# Mutating a minibinder against a Xanthomonadales DUF1318 protein

The target is a DUF1318 domain-containing protein from Xanthomonadales.

Target sequence: MSRSPLRRLLILFALMLPAGCGVGTQNDLRDNALFAYAGAIRWGHIDDAWSMVDPDYAREHPMTALDRERFEQIQVTGYQVKGSEMLSENEMLQLVEIRLINKHTQAERTVQDRQRWRWDPQLRRWWLTTGLPKITAGTT

Starting minibinder: MKRIKEYLEFREYMKKNQYKILKEAAKKGLNVYFNFKGGNVLIPDKKGEEFFKQQFEEFVKKKNQ

Modelled complex:
């Protein structure tokens, strides 16, 4: 007899699921992309990291043999997210501190990697729009 | 990429086993904190980074058995 409130709650919940499901799935895919990218950078799997870069960016800034050689000269010894901010449901900024060591000189340094990520609704994935970390800062 | 799939499977493994992994890290005196909301893993030192890498490598090795 007095089940109308529960029935209304279930109906309202069901009506909200389509909107929530899209956003929730998108956020899960974002978290997956960020985790996978961090792993690829941490462990020197540079082609995996490159696969997550925005195709438009990659077309304008193709990874060269020199770029690849430069990444092969370094070892990542730390990857720490210092902050992240959603600019919208479809775009985020992330500041990452990356610790590096040069394999030949053993010189250590820290690089700030300012990442911008965008959602691609057609492919249903997140793309890094800022390219790979700038590990050659201060060179030409 | 096949390795991207492995990273994602590893993430799910860690989510399901985080208490066990964090307890193991704590027994070794390591500073490791996993926050899977927002894709963050806080690892403030080199020993913790090595532990995290070992967890991934062992996961992949076991998966391939």

All structures, and all verdicts on whether a mutation helps binding, are computed rather than measured.

## Round 1: N35Y

If N35Y is tested, it is expected to come out ahead of the starting design. Position 35 lies on the binder's first strand, where neither asparagine nor tyrosine holds a lasting contact with the target. Tyrosine generally suits a strand better, so the benefit may lie in the binder's own fold. This variant becomes the incumbent.

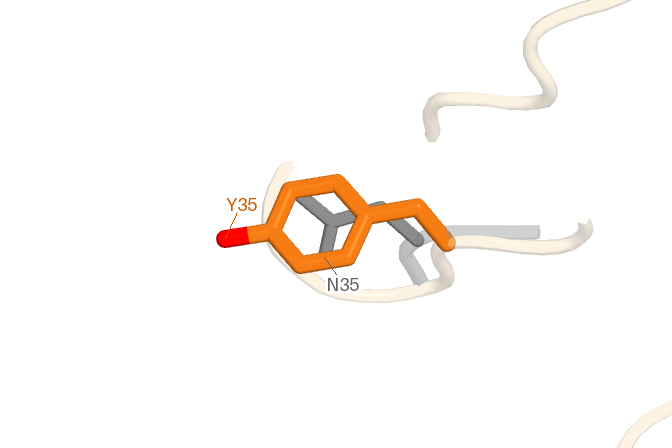
N35Y, with the old side chain in gray and the new in orange; target residues, otherwise blue, are too distant to appear. Throughout, dashed lines are the polar contacts of just the one model drawn; the description keeps to bonds found in a majority of the models.

## Round 2: M1N, Y19P and N31K

Set against the incumbent, the variant with M1N, Y19P and N31K is predicted to bind better. The binder's Met1 only grazes target Asp48, and Asn1 finds no regular partner. Position 19 in the first helix and position 31 in a loop stay off the target before and after. The contacts don't explain the gain, and no single mutation can take the credit. All three carry forward.

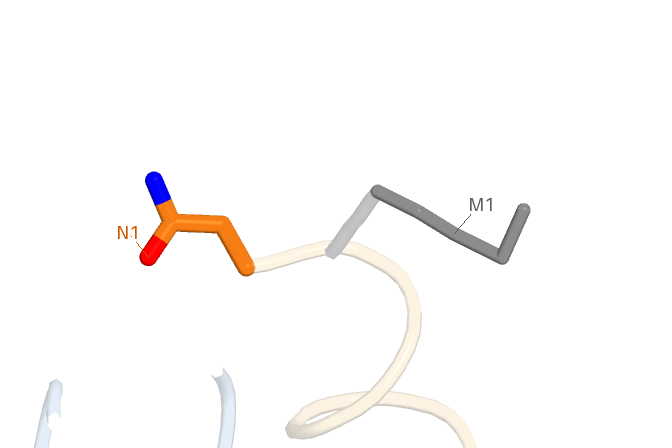
M1N, with the old binder laid onto the new pose and no target residue near enough to draw.

## Round 3: R3Q

My read on R3Q is a large predicted loss of affinity. In the binder's first helix, Arg3 hydrogen-bonds to target His45 and rests against His45 and Asp48. Glutamine does the same, although farther away the backbone of binder Val41 loses its hydrogen bond to target Arg42. I suspect a positive charge near the acidic Asp48 matters beyond these direct contacts. Arg3 stays.

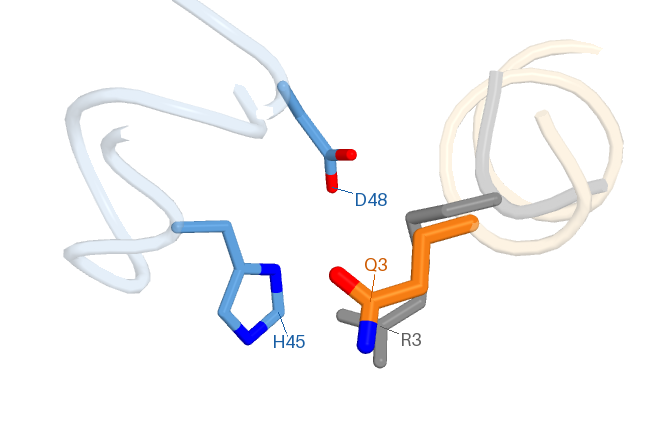
R3Q beside target His45 and Asp48.

## Round 4: K37R

With K37R, the complex is predicted to form about as readily as before. Lys37, on the binder's first strand, merely brushes target Asp31, and arginine settles on nothing. The charge is conserved and there seems little to lose here. The incumbent stands.

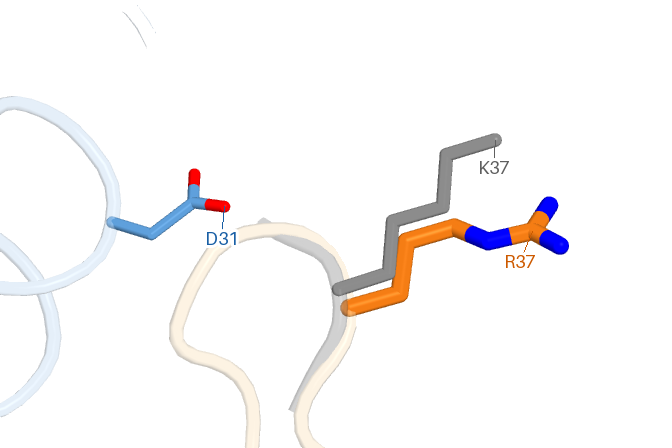
K37R near target Asp31.

## Round 5: F52Y

Predicted binding after F52Y is on par with the incumbent's. Phe52, in the binder's second helix, lies against target Phe35, Arg42 and Trp43. Tyrosine gives up Phe35 but keeps the other two, suggesting that either aromatic ring serves. With nothing gained, Phe52 remains.

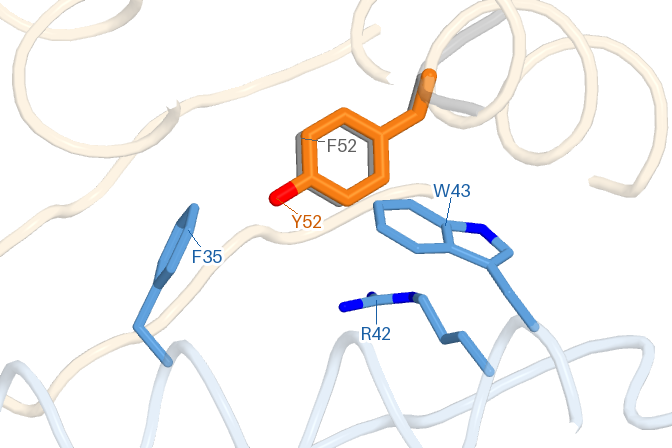
F52Y with target Phe35, Arg42 and Trp43.

## Round 6: R3L

Put to the test, R3L is expected to fall behind the incumbent. Leucine still touches target His45, but its side chain cannot hydrogen-bond, and it no longer reaches Asp48. Binder Tyr7 also lets go of target Asp48 and Ala40 while picking up Phe35. New bonds from binder Glu49 and Lys53 to the target backbone apparently don't compensate.

Leucine costs less than glutamine, which keeps the His45 bond, so that bond alone cannot explain the preference for arginine. The missing charge is the likelier common cause, and Arg3 is kept.

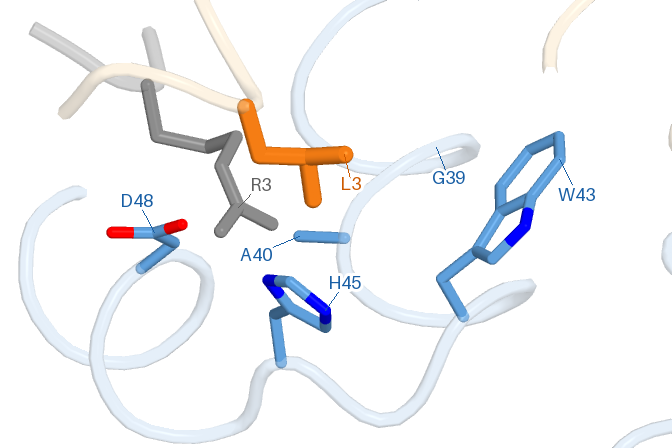
R3L with target Gly39, Ala40, Trp43, His45 and Asp48.

## Round 7: R11K

Compared with the incumbent, the R11K variant is indistinguishable in computed binding. Arg11, in the binder's first helix, hydrogen-bonds to target Asn32 and leans on Asp31 and Phe35. Lysine retains the Asn32 and Phe35 contacts, which seem sufficient. The mutation is not adopted.

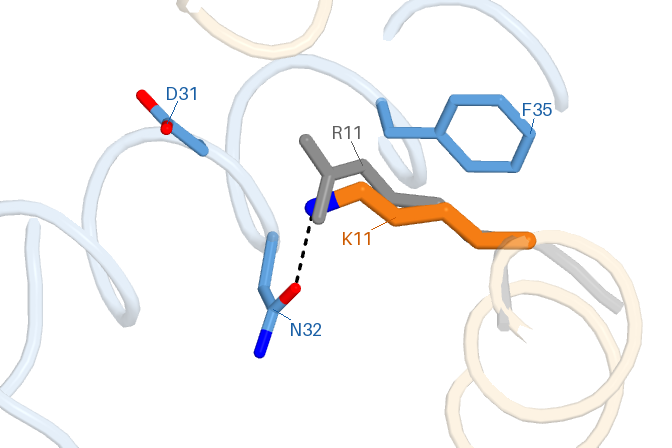
R11K with target Asp31, Asn32 and Phe35.

## Round 8: F56M

For F56M, I read the prediction as a probable loss of affinity. Both side chains reach target Trp43 from the binder's second helix, but flexible methionine may match the flat indole less well than a ring does. Binder Tyr7 also loses its hold on target Asp48, while binder Glu49 and Lys53 gain bonds to the target backbone. Phe56 stays.

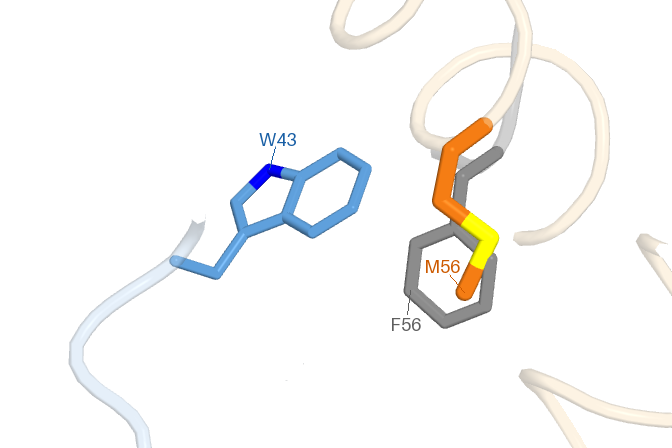
F56M beside target Trp43.

## Round 9: R3Q, Y7R and F56Y

With R3Q, Y7R and F56Y together, the complex is predicted to form far less readily. In the incumbent, Arg3 and Tyr7 on the first helix engage target His45 and Asp48. Tyr7 also covers target Ala36, Gly39, Ala40 and Trp43, and binder Phe56 meets that same tryptophan.

The variant cannot be placed reliably, so its contacts are unknown. R3Q is very damaging alone, and the share of the other mutations cannot be separated here. None is kept.

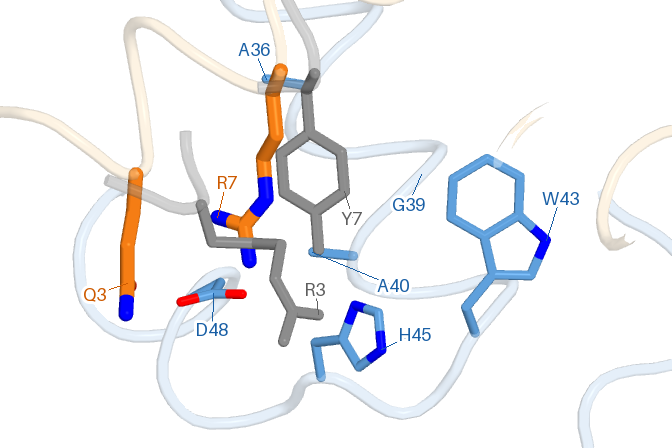
Y7R and R3Q, laid onto the earlier design's pose, with target Ala36, Gly39, Ala40, Trp43, His45 and Asp48.

## Round 10: L30K

Modelled binding after L30K is better than the incumbent's. Neither residue at this binder loop position stays in touch with the target, yet the interface shifts. Binder Tyr7 gains target Phe35, binder Phe10 gains target Trp43, and binder Gly39 forms a backbone-to-backbone hydrogen bond with Phe35. In exchange, binder Arg11 stops leaning on target Asp31, binder Gly38 loses its bond to that aspartate, and binder Leu42 leaves target Gln80.

Lysine may suit a solvent-facing loop better, with an indirect effect on how the binder sits. L30K joins the incumbent.

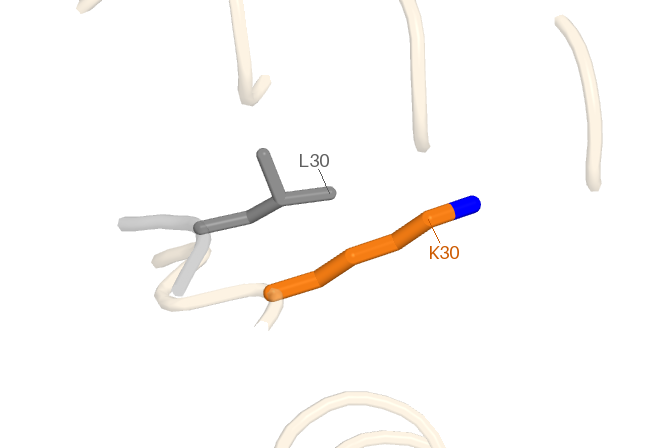
L30K, with the old binder laid onto the new pose and no target residue within drawing range.

## Round 11: V41P

If V41P is tested, it is expected to finish far behind the incumbent. Val41, on the binder's second strand, touches target Phe35 and hydrogen-bonds through its backbone to target Arg42. Proline keeps the first contact but loses the bond, and neighbouring Asn40 loses its bond to target Gln94. With a constrained ring and no amide hydrogen, proline probably distorts the strand. Val41 remains.

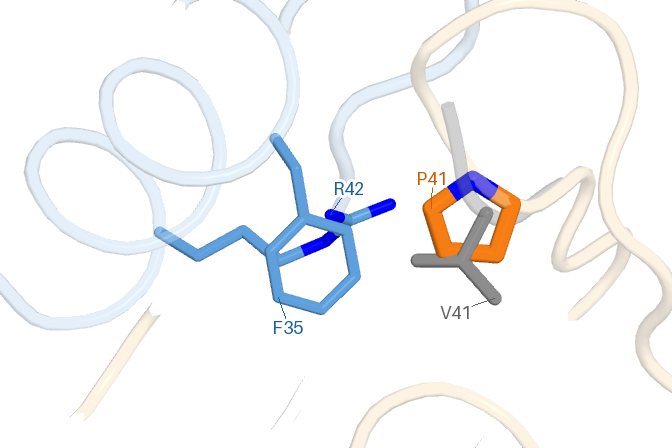
V41P with target Phe35 and Arg42.

## Round 12: G39R

Set against the incumbent, the G39R variant is far inferior in predicted binding. The backbone bond between this binder loop glycine and target Phe35 disappears. Arginine reaches target Asp31 but brings its charge close to target Arg30, and binder Tyr7 loses packing against target Phe35, His45 and Asp48. Repulsion, added bulk and the loss of glycine's backbone freedom could all contribute. The glycine stays.

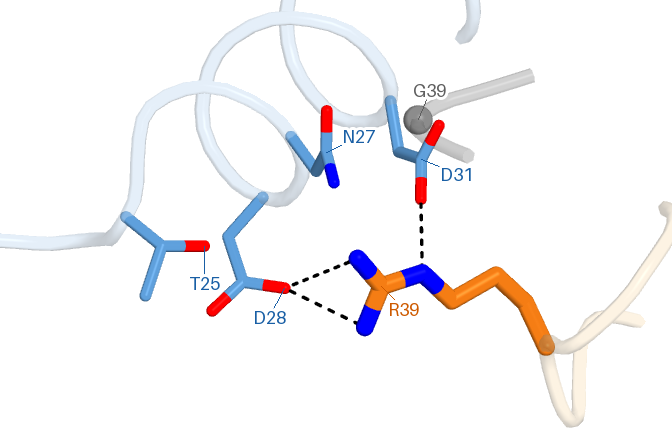
G39R, with the old binder laid onto the new pose, near target Thr25, Asn27, Asp28 and Asp31.

## Round 13: R11K

My read on R11K, now alongside L30K, is probably no real difference in predicted affinity. Here binder Arg11 also bonds to the backbone of target Asp31. Lysine drops that bond but again holds target Asn32 and Phe35, so the Asp31 contact looks dispensable. The incumbent is unchanged.

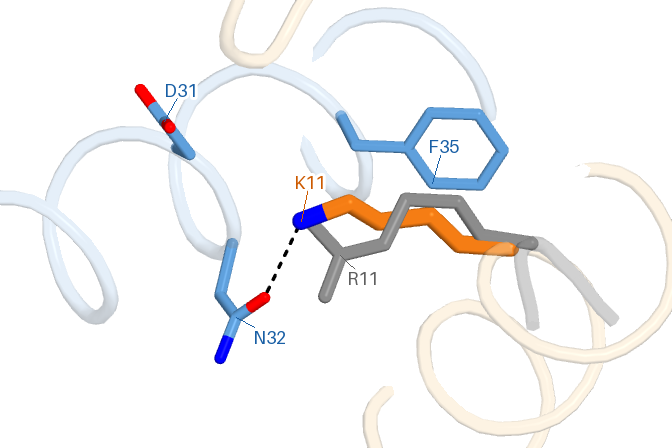
R11K beside target Asp31, Asn32 and Phe35.

## Round 14: Y7R

Upon Y7R, the complex is expected to form less readily. Binder Tyr7 spreads across target Phe35, Ala36, Gly39, Ala40 and Trp43, and hydrogen-bonds to His45 and Asp48. Arginine handles the polar part, bonding to His45 and the target's Gly39 backbone and making a salt bridge with Asp48. Its packing, however, shrinks to Ala36 and Gly39. I infer that a charge pair cannot replace the ring's broad cover of this largely nonpolar patch. Tyr7 is retained.

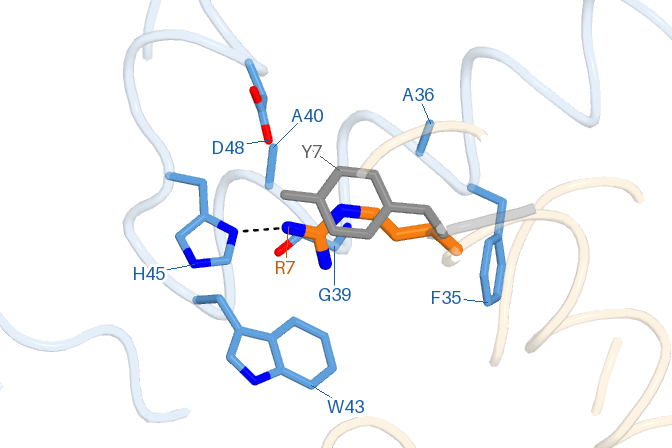
Y7R with target Phe35, Ala36, Gly39, Ala40, Trp43, His45 and Asp48.

## Round 15: V41A

Computed binding after V41A is level with the incumbent's. Alanine no longer reaches target Phe35, but the binder strand keeps its backbone bond to target Arg42. Proline does the reverse and fares much worse, which suggests that the backbone matters more than the side chain here. The incumbent keeps valine.

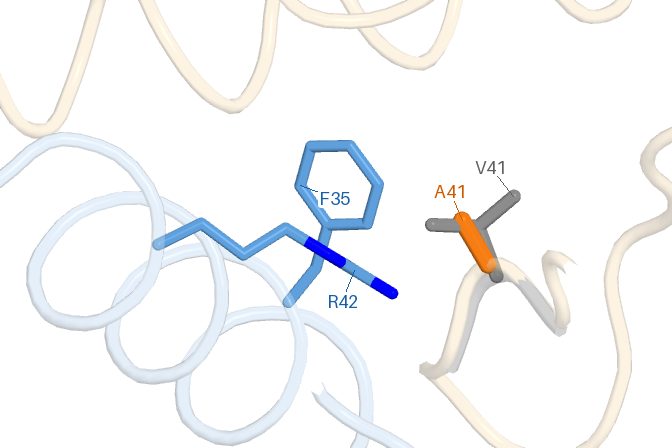
V41A with target Phe35 and Arg42.

## Round 16: F52L

If tested, F52L is expected to trail the incumbent by a wide margin. Binder Phe52 now sits against target Phe35 and Trp43. Leucine touches Arg42 and Trp43 instead, and binder Tyr7 also slips off Phe35. Tyrosine at position 52 has the same partners as leucine without a penalty, albeit in an earlier incumbent, so losing the aromatic ring is a likelier cause than losing Phe35 alone. Phe52 stays.

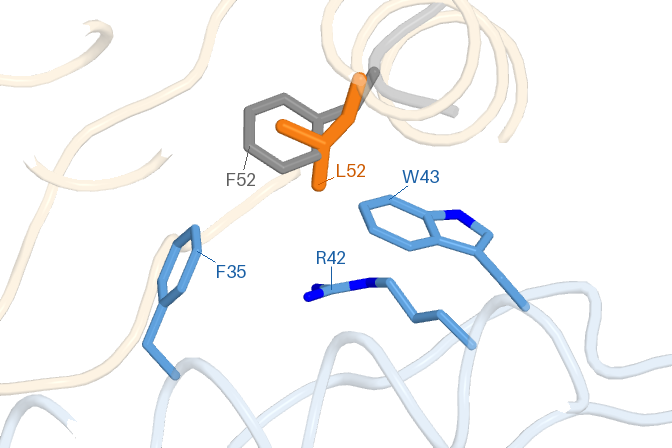
F52L with target Phe35, Arg42 and Trp43.

## The final design

The best design comes from round 10 and carries M1N, Y19P, L30K, N31K and N35Y. It is predicted to bind far better than the start, with a confidently modelled interface, although none of the mutated residues makes a lasting contact with the target.

Final sequence: NKRIKEYLEFREYMKKNQPKILKEAAKKGKKVYFYFKGGNVLIPDKKGEEFFKQQFEEFVKKKNQ

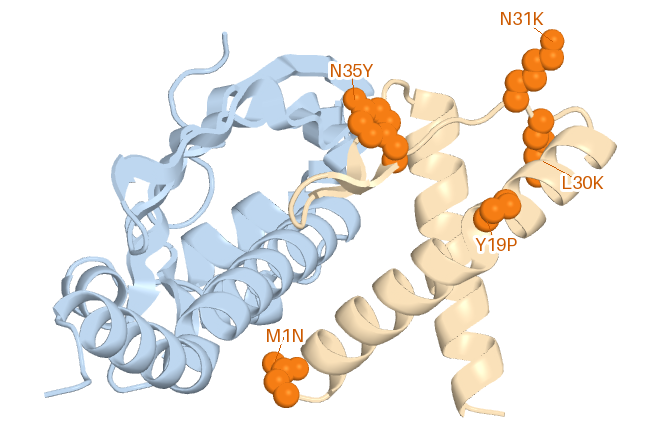
The final complex, with the target pale blue, the binder pale orange and side chains that differ from the start as orange spheres.

## What this target wants from a binder

The predictions favor aromatic rings around target Phe35 and Trp43: tyrosine at binder position 7, phenylalanine or tyrosine at 52, and phenylalanine at 56. They also favor arginine at binder position 3, beside target His45 and Asp48, while position 11 accepts arginine or lysine against target Asn32 and Phe35. Binder Phe10 joins the aromatic cluster and binder Glu49 pairs with target Arg42, but neither is tested by mutation.

Backbone hydrogen bonds appear important too, favoring glycine at binder position 39 and a residue at 41, such as valine or alanine, that preserves the bond to target Arg42.

The predictions argue against proline at binder position 41, arginine at 39, glutamine or leucine at 3, and giving up the rings at 7, 52 or 56. With that interface preserved, positions off the contact surface are the most promising places to seek predicted gains.